# Designing a Helical Minibinder for a DUF3194 Protein

The chosen site on this DUF3194 domain-containing protein from Thermoproteota poses a mixed chemical problem. Its strands and loops display aromatic and aliphatic side chains among several arginines, so a partner must cover greasy surface while accommodating positive charge.

Target sequence: MTALRRLIRLFFNTYYEEDAKRVIEALEREAAPSKVRVTRSRVVPELYYVEIPLAGVESREEAARLAEKLAATARAVSDTVFGVKAYVVGWEDSAG

Starting binder, 71 residues: EDFREFLRELFSSPDFRERLREFLRENPEAAEELREKLRGATSIDEVAAELFALLFDGDEETYAAAYDFLQ

Here is the predicted structure of the unmutated complex.
């Protein structure tokens, strides 16, 4: 309940806003019924950050497979999309 | 690939550093705030969280998520 939120954090780049919208739509389709949250970088305008909630996912391995699937989905939208990376959040301890 | 490695690679890029310099030059309040927060930072995780918030104009929720991730 008060635990860290379990998410996938996905980063992608494109110089074309039309393609960015297409990526977001594809990611929302994959994440349905969960809504994604999107933020565009103010320093690197082609860089986008997406938070994708992990409803119903109960293991890190399952989350990692979904992260790879979402990254592949983003890349498939257009050749203009580059630098796609996805990370699983909420299963890691912060102790070093 | 680690999220910390993503941030490290990004901030190590000469192109990104030039864009960052230009952004901070155009936004002196952001530059001063960043400088003060980094001067007060006691860990690398705090530094990374502040840089993430700068990059994405972080609201409280985005900042908290970045901080938790980098711990």
């Amino acid at each position: 309940m008060t635990a860290l939120r379990r998410l996938i954090r996905l980063f992608f780049n494109t110089y074309y806003e039309e393609d960015a919208k297409r990526v977001i739509e594809a990611l929302e389709r994959e994440a349905a019924p969960s809504k994604v949250r999107v933020t565009r970088s103010r320093v690197v305008p082609e860089l986008y950050y997406v938070e994708i909630p992990l409803a119903g996912v109960e293991s890190r391995e399952e989350a990692a497979r979904l992260a790879e699937k979402l990254a592949a989905t983003a890349r498939a939208v257009s050749d203009t999309v580059f630098g796609v990376k996805a990370y699983v959040v909420g299963w890691e301890d912060s102790a070093g | 690939e680690d999220f910390r490695e993503f941030l490290r690679e990004l901030f190590s890029s000469p192109d990104f550093r030039e864009r960052l310099r230009e952004f901070l030059r155009e936004n002196p309040e952001a530059a001063e705030e960043l400088r003060e927060k980094l001067r007060g930072a006691t860990s690398i995780d705090e530094v990374a969280a502040e840089l993430f918030a700068l990059l994405f104009d972080g609201d409280e929720e985005t900042y908290a998520a970045a901080y938790d991730f980098l711990q």

All structures and binding effects described here are computed estimates that only experiment could confirm.

Initially, binder Phe3, Phe6, Phe52 and Phe56 gather around target Phe11. The binder's helix 2 covers the target's Val43 loop, and its acidic residues face target arginines. Each variant mutates the incumbent, the best binder so far.

Variant 1. Leu54Val + Leu55Val comes out level with the starting design in the prediction. Both sit in helix 4. Val55 retains the backbone hydrogen bonds to target Ser41 and Arg42 and still touches Val43, while Val54 only grazes Arg42, losing its hydrogen bond. Backbone bonding needs no particular side chain, which may explain the tolerance at 55.

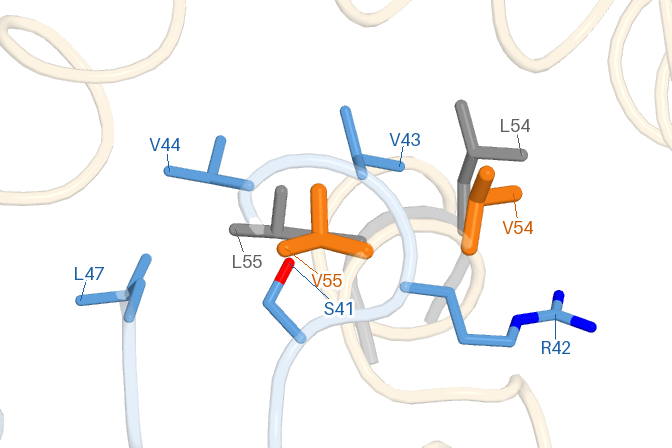
Leu54Val + Leu55Val beside target Ser41, Arg42 and Val43, with old side chains gray, new ones orange and target residues blue. Each close-up shows one of several predicted models, with close polar atoms joined by dashes; the text follows the consensus of the predictions, so the two can differ.

Variant 2. Phe16Leu + Leu54Val also makes no appreciable predicted difference. In helix 2, the smaller Leu16 scarcely reaches target Val43 and Val44, which the ring covered. This time Val54 preserves the backbone bond to Arg42.

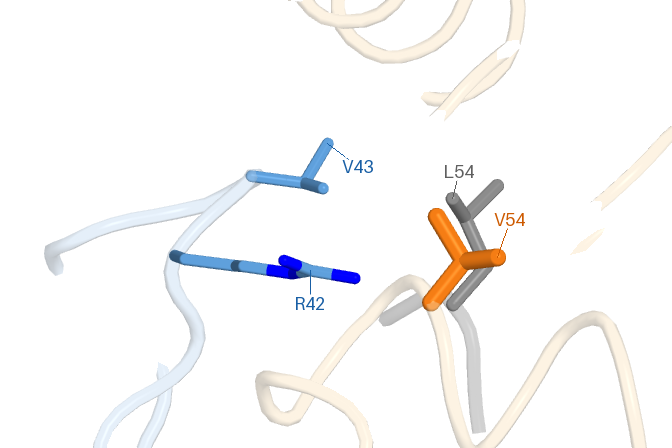
Leu54Val near target Arg42 and Val43.

Variant 3. Phe3Met + Leu55Ala comes out ahead in the prediction and becomes the incumbent. Flexible Met3, in helix 1, keeps the ring's contacts with target Phe11 and Tyr87 and adds Arg9, which also gains a salt bridge from binder Asp68. Ala55 maintains leucine's interactions. Better coverage of Arg9 may help, but neither mutation is tested alone.

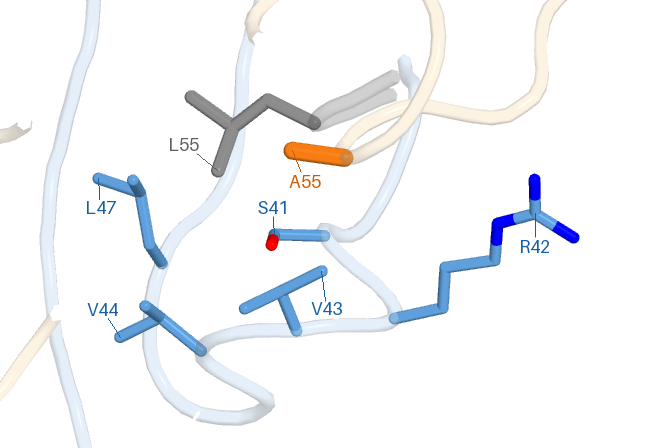
Leu55Ala beside target Ser41, Arg42 and Val43.

Variant 4. Glu1Ala + Phe52Tyr falls far behind in the prediction. Ala1 loses a faint contact with target Tyr87, while Tyr52, in helix 4, still meets Phe11 and Tyr49. Elsewhere, binder Leu54, Phe56 and Asp68 lose their respective interactions with target Arg42, Arg40 and Arg9. The added hydroxyl may fit this aromatic cluster poorly and shift the interface.

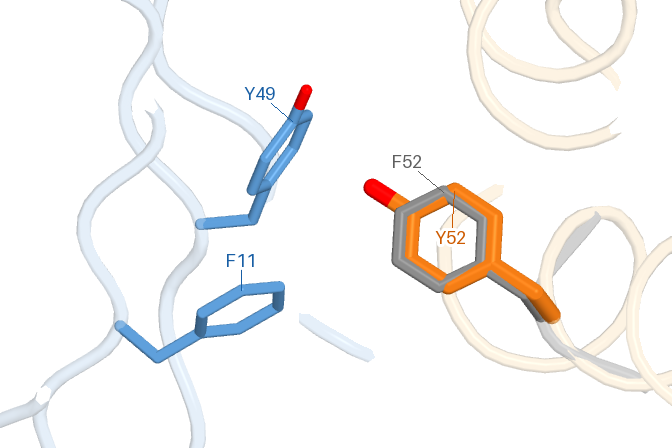
Phe52Tyr with target Phe11 and Tyr49.

Variant 5. With Met3Phe + Arg19Glu, the design comes out behind in the prediction. The restored Phe3 touches the same residues as methionine. In helix 2, Glu19 still contacts target Val44 but replaces the salt bridge to Glu46 with neighbouring negative charges, a plausible source of the loss.

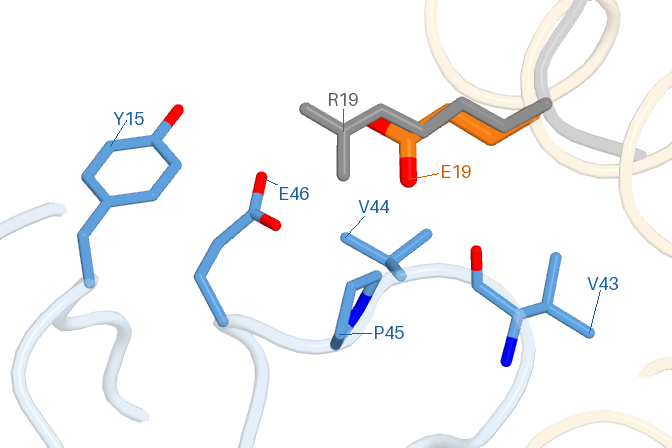
Arg19Glu near target Val44 and Glu46.

Variant 6. Leu10Ser + Arg19Leu lands far behind, and the prediction finds no reliable binding arrangement. Leu10, in helix 1, previously just brushed target Leu47, and Arg19 paired with Glu46. Leucine cannot form that ion pair, and serine might weaken the binder's hydrophobic core; either could contribute.

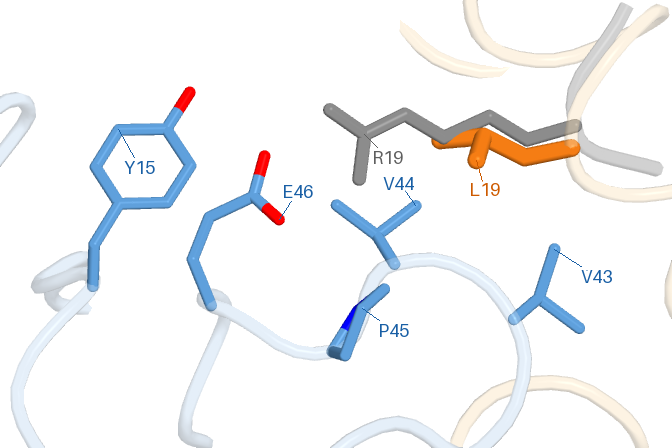
Arg19Leu near target Val43, Val44 and Glu46.

Variant 7. Leu54Ile + Asp57Glu ties with the incumbent in the prediction. Ile54 keeps the backbone bond to target Arg42. In the following loop, the longer Glu57 rests against that arginine without forming aspartate's salt bridge, which appears dispensable here.

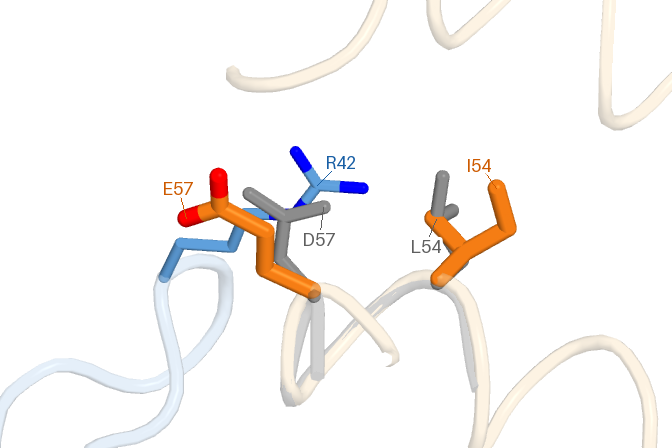
Leu54Ile + Asp57Glu beside target Arg42.

Variant 8. Phe23Tyr + Ala65Thr leaves the predicted standing unchanged. Tyr23, in helix 2, still covers target Arg42 and Val43 and adds a hydrogen bond to Arg42. Thr65, in helix 5, remains as peripheral as alanine, while binder Glu61 loses its salt bridge to target Arg37. Gain and loss may cancel.

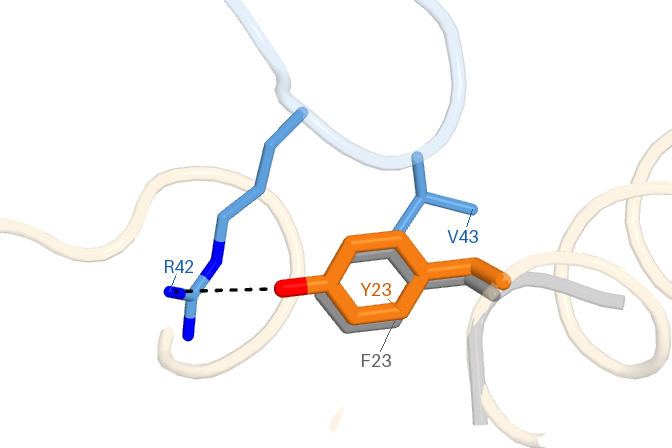
Phe23Tyr against target Arg42 and Val43.

Variant 9. Asp2Thr + Ala65Glu moves ahead in the prediction and is carried forward. Thr2, like aspartate, only skims target Tyr87. Where Ala65 made marginal contacts, glutamate forms salt bridges with target Arg5 and Arg9, despite lying near Glu51. Binder Glu1 also pairs with target Lys85. Better charge matching is a reasonable, unproven explanation.

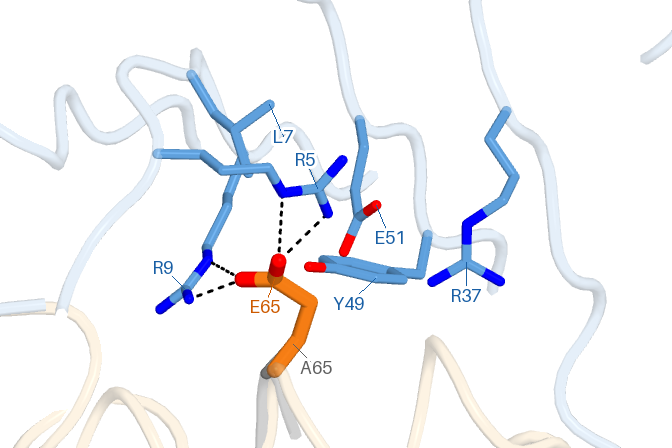
Ala65Glu among target Arg5, Arg9 and Glu51.

Variant 10. Phe6Trp + Asp57Gly comes out even in the prediction. The larger ring in helix 1 meets the same target residues, Phe11, Lys85 and Tyr87. Gly57 gives up the salt bridge to Arg42, with no evident net cost.

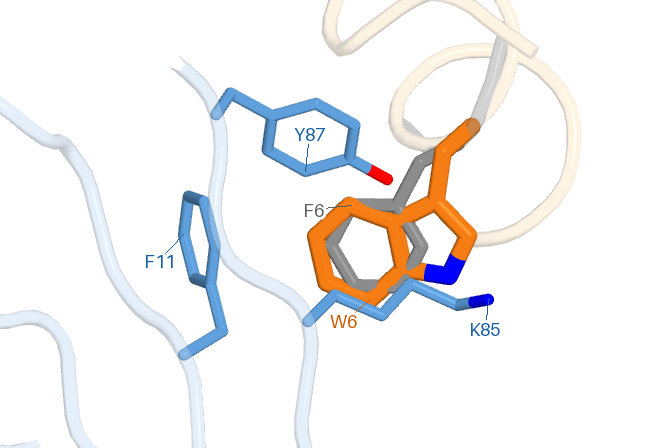
Phe6Trp against target Phe11, Lys85 and Tyr87.

Variant 11. The prediction puts Leu54Ala + Asp57Gly behind. Ala54 retains the backbone bond to target Arg42, and Gly57 again loses the salt bridge. Binder Glu65 and Phe69 gain contacts with target Arg37 and Arg9, respectively. Since Gly57 was tolerated in variant 10, lost bulk at 54 is the likelier cause, perhaps through weaker support within the binder.

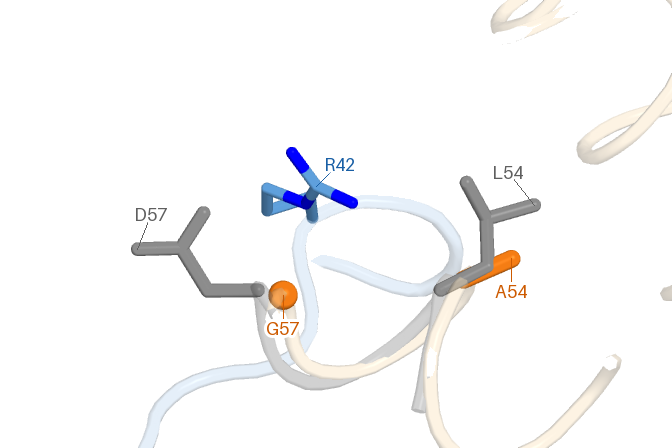
Leu54Ala + Asp57Gly beside target Arg42.

Variant 12. Phe6Met + Leu54Asp comes out far behind in the prediction, with no trustworthy docking. The mutations remove the ring that met target Phe11, Lys85 and Tyr87 and put a charge at the hydrophobic position whose backbone bonded to Arg42. Their effects cannot be separated.

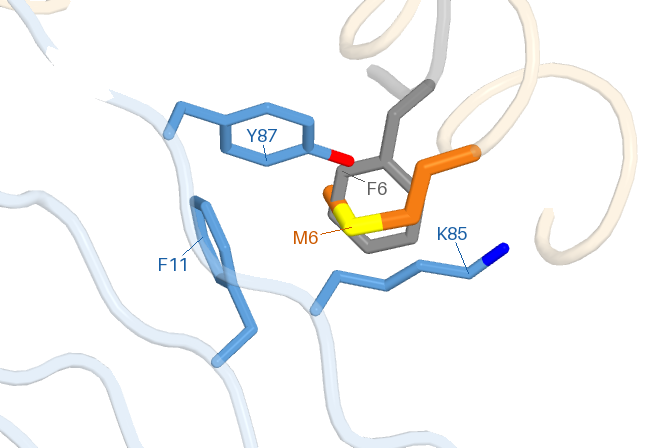
Phe6Met near target Phe11, Lys85 and Tyr87.

Variant 13. Glu65Asp + Phe69Met keeps pace with the incumbent in the prediction. The shorter acid still bridges to target Arg5 and Arg9 and avoids Glu51. Farther along helix 5, Met69 settles against Arg9, which phenylalanine hardly reached. These adjustments bring no clear advantage.

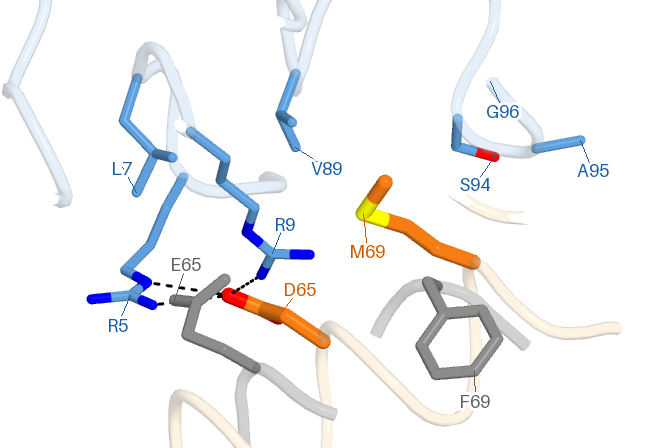
Glu65Asp + Phe69Met near target Arg5, Arg9 and Val89.

Variant 14. Leu10Ile + Glu65Asp comes out behind in the prediction. Ile10 remains at the fringe of target Leu47. Asp65 keeps the Arg5 and Arg9 bridges and adds a backbone hydrogen bond to Arg9, though it stays near Glu51. The contacts hardly explain the loss; branched isoleucine may suit helix 1 less well.

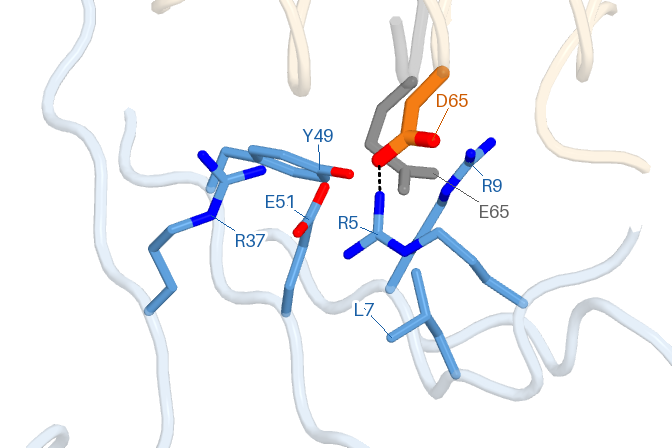
Glu65Asp among target Arg5, Arg9 and Glu51.

Variant 15. Phe23Leu + Ala55Gly trails far behind in the prediction, and its placement on the target is uncertain. Phe23 covered target Arg42 and Val43, while Ala55 bonded to the same loop. Losing the ring and introducing helix-weakening glycine could each undermine this grip.

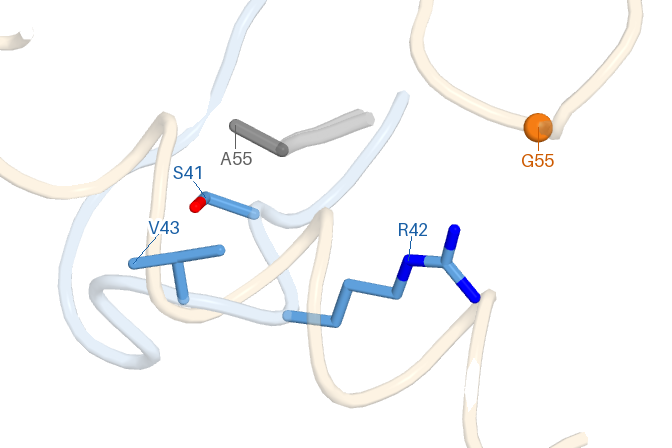
Ala55Gly near target Ser41, Arg42 and Val43, with the variant laid onto the earlier design's pose.

Variant 16. Glu65Ser + Phe69Ser is neither ahead nor behind in the prediction. Ser65 trades the salt bridges for hydrogen bonds to target Arg9 and escapes repulsion from Glu51. Ser69 loses the ring's faint contact with Arg9. A negative charge at 65 therefore seems optional.

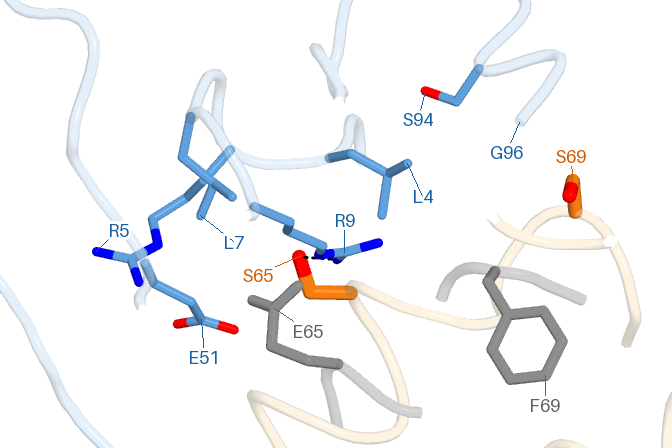
Glu65Ser + Phe69Ser near target Arg5, Arg9 and Glu51.

Variant 17. Gly58Leu + Ala66Ile comes out far ahead in the prediction and takes over as incumbent. Neither old residue made lasting target contact, and Leu58, in a loop, still makes none. Ile66, in helix 5, now lies against target Arg9, whose aliphatic stem offers a hydrophobic surface. Binder Thr2 reaches target Gly96, Phe56 exchanges Phe11 for Tyr48, and binder Leu7 also leaves Phe11. The gain could reflect new packing, a reshaped loop, or both.

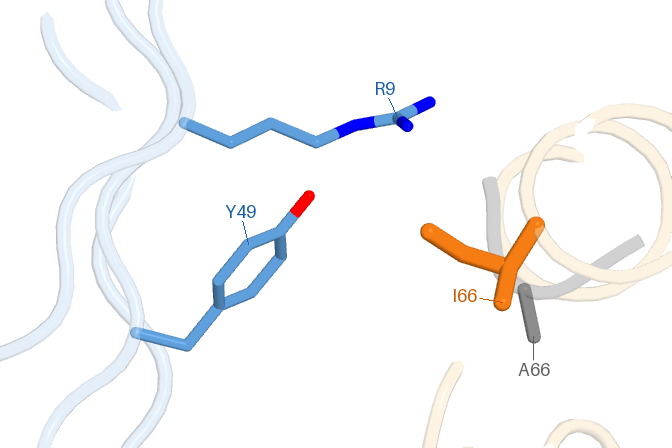
Ala66Ile beside target Arg9 and Tyr49.

Variant 18. Phe6Trp + Asp57Gly, applied to this new incumbent, comes out behind in the prediction. As in variant 10, Trp6 preserves the ring's contacts and Gly57 loses the bridge to target Arg42. Now, however, binder Thr2 loses target Gly96 and Phe56 returns from Tyr48 to Phe11. Partly undoing the recent rearrangement may explain why a once neutral pair now carries a cost.

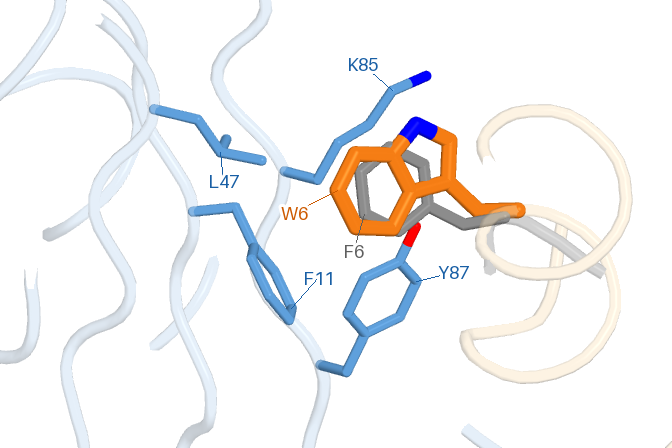
Phe6Trp against target Phe11, Lys85 and Tyr87.

The best design overall is variant 17, carrying Asp2Thr + Phe3Met + Leu55Ala + Gly58Leu + Ala65Glu + Ala66Ile. It comes out far ahead of the start in the prediction, with a confidently modelled interface.

Final sequence: ETMREFLRELFSSPDFRERLREFLRENPEAAEELREKLRGATSIDEVAAELFALAFDLDEETYAEIYDFLQ

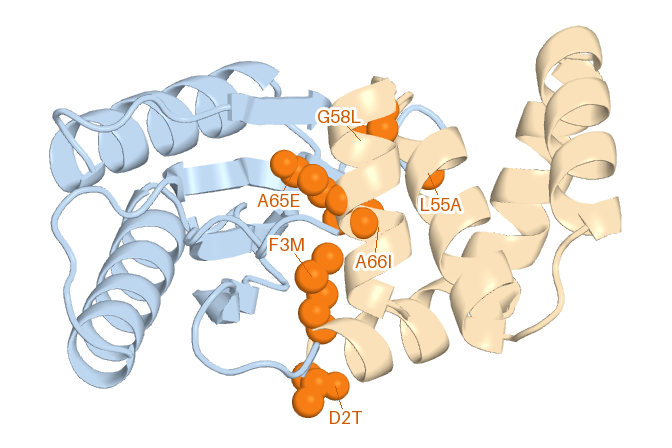
The final complex, with the target pale blue, the binder pale orange and side chains that differ from the start as orange spheres.

For this target, the predictions favor hydrophobic cover of the strands: binder Met3, Phe6 and Phe52 around target Phe11, Phe56 against Leu47, Tyr48 and Tyr49, and Met3 and Ile66 along Arg9. Leu58 accompanies the largest gain without touching the target. At the target's Ser41–Val43 loop, the favored grip combines backbone bonds from binder positions 54 and 55 with an aromatic ring at 23. Leucine, isoleucine or valine serves at 54, and alanine suffices at 55.

Complementary charges surround these contacts. Binder Arg19 faces target Glu46, while Glu1, Asp57, Asp59 and Glu65 meet target Lys85, Arg42, Arg37 and Arg5, respectively; position 65 also tolerates serine. Because mutations come in pairs, individual warnings remain tentative, but the predictions argue against replacing Arg19 or Leu10, adding a hydroxyl at 52, removing the rings at 6 or 23, placing alanine or aspartate at 54, and introducing glycine at 55.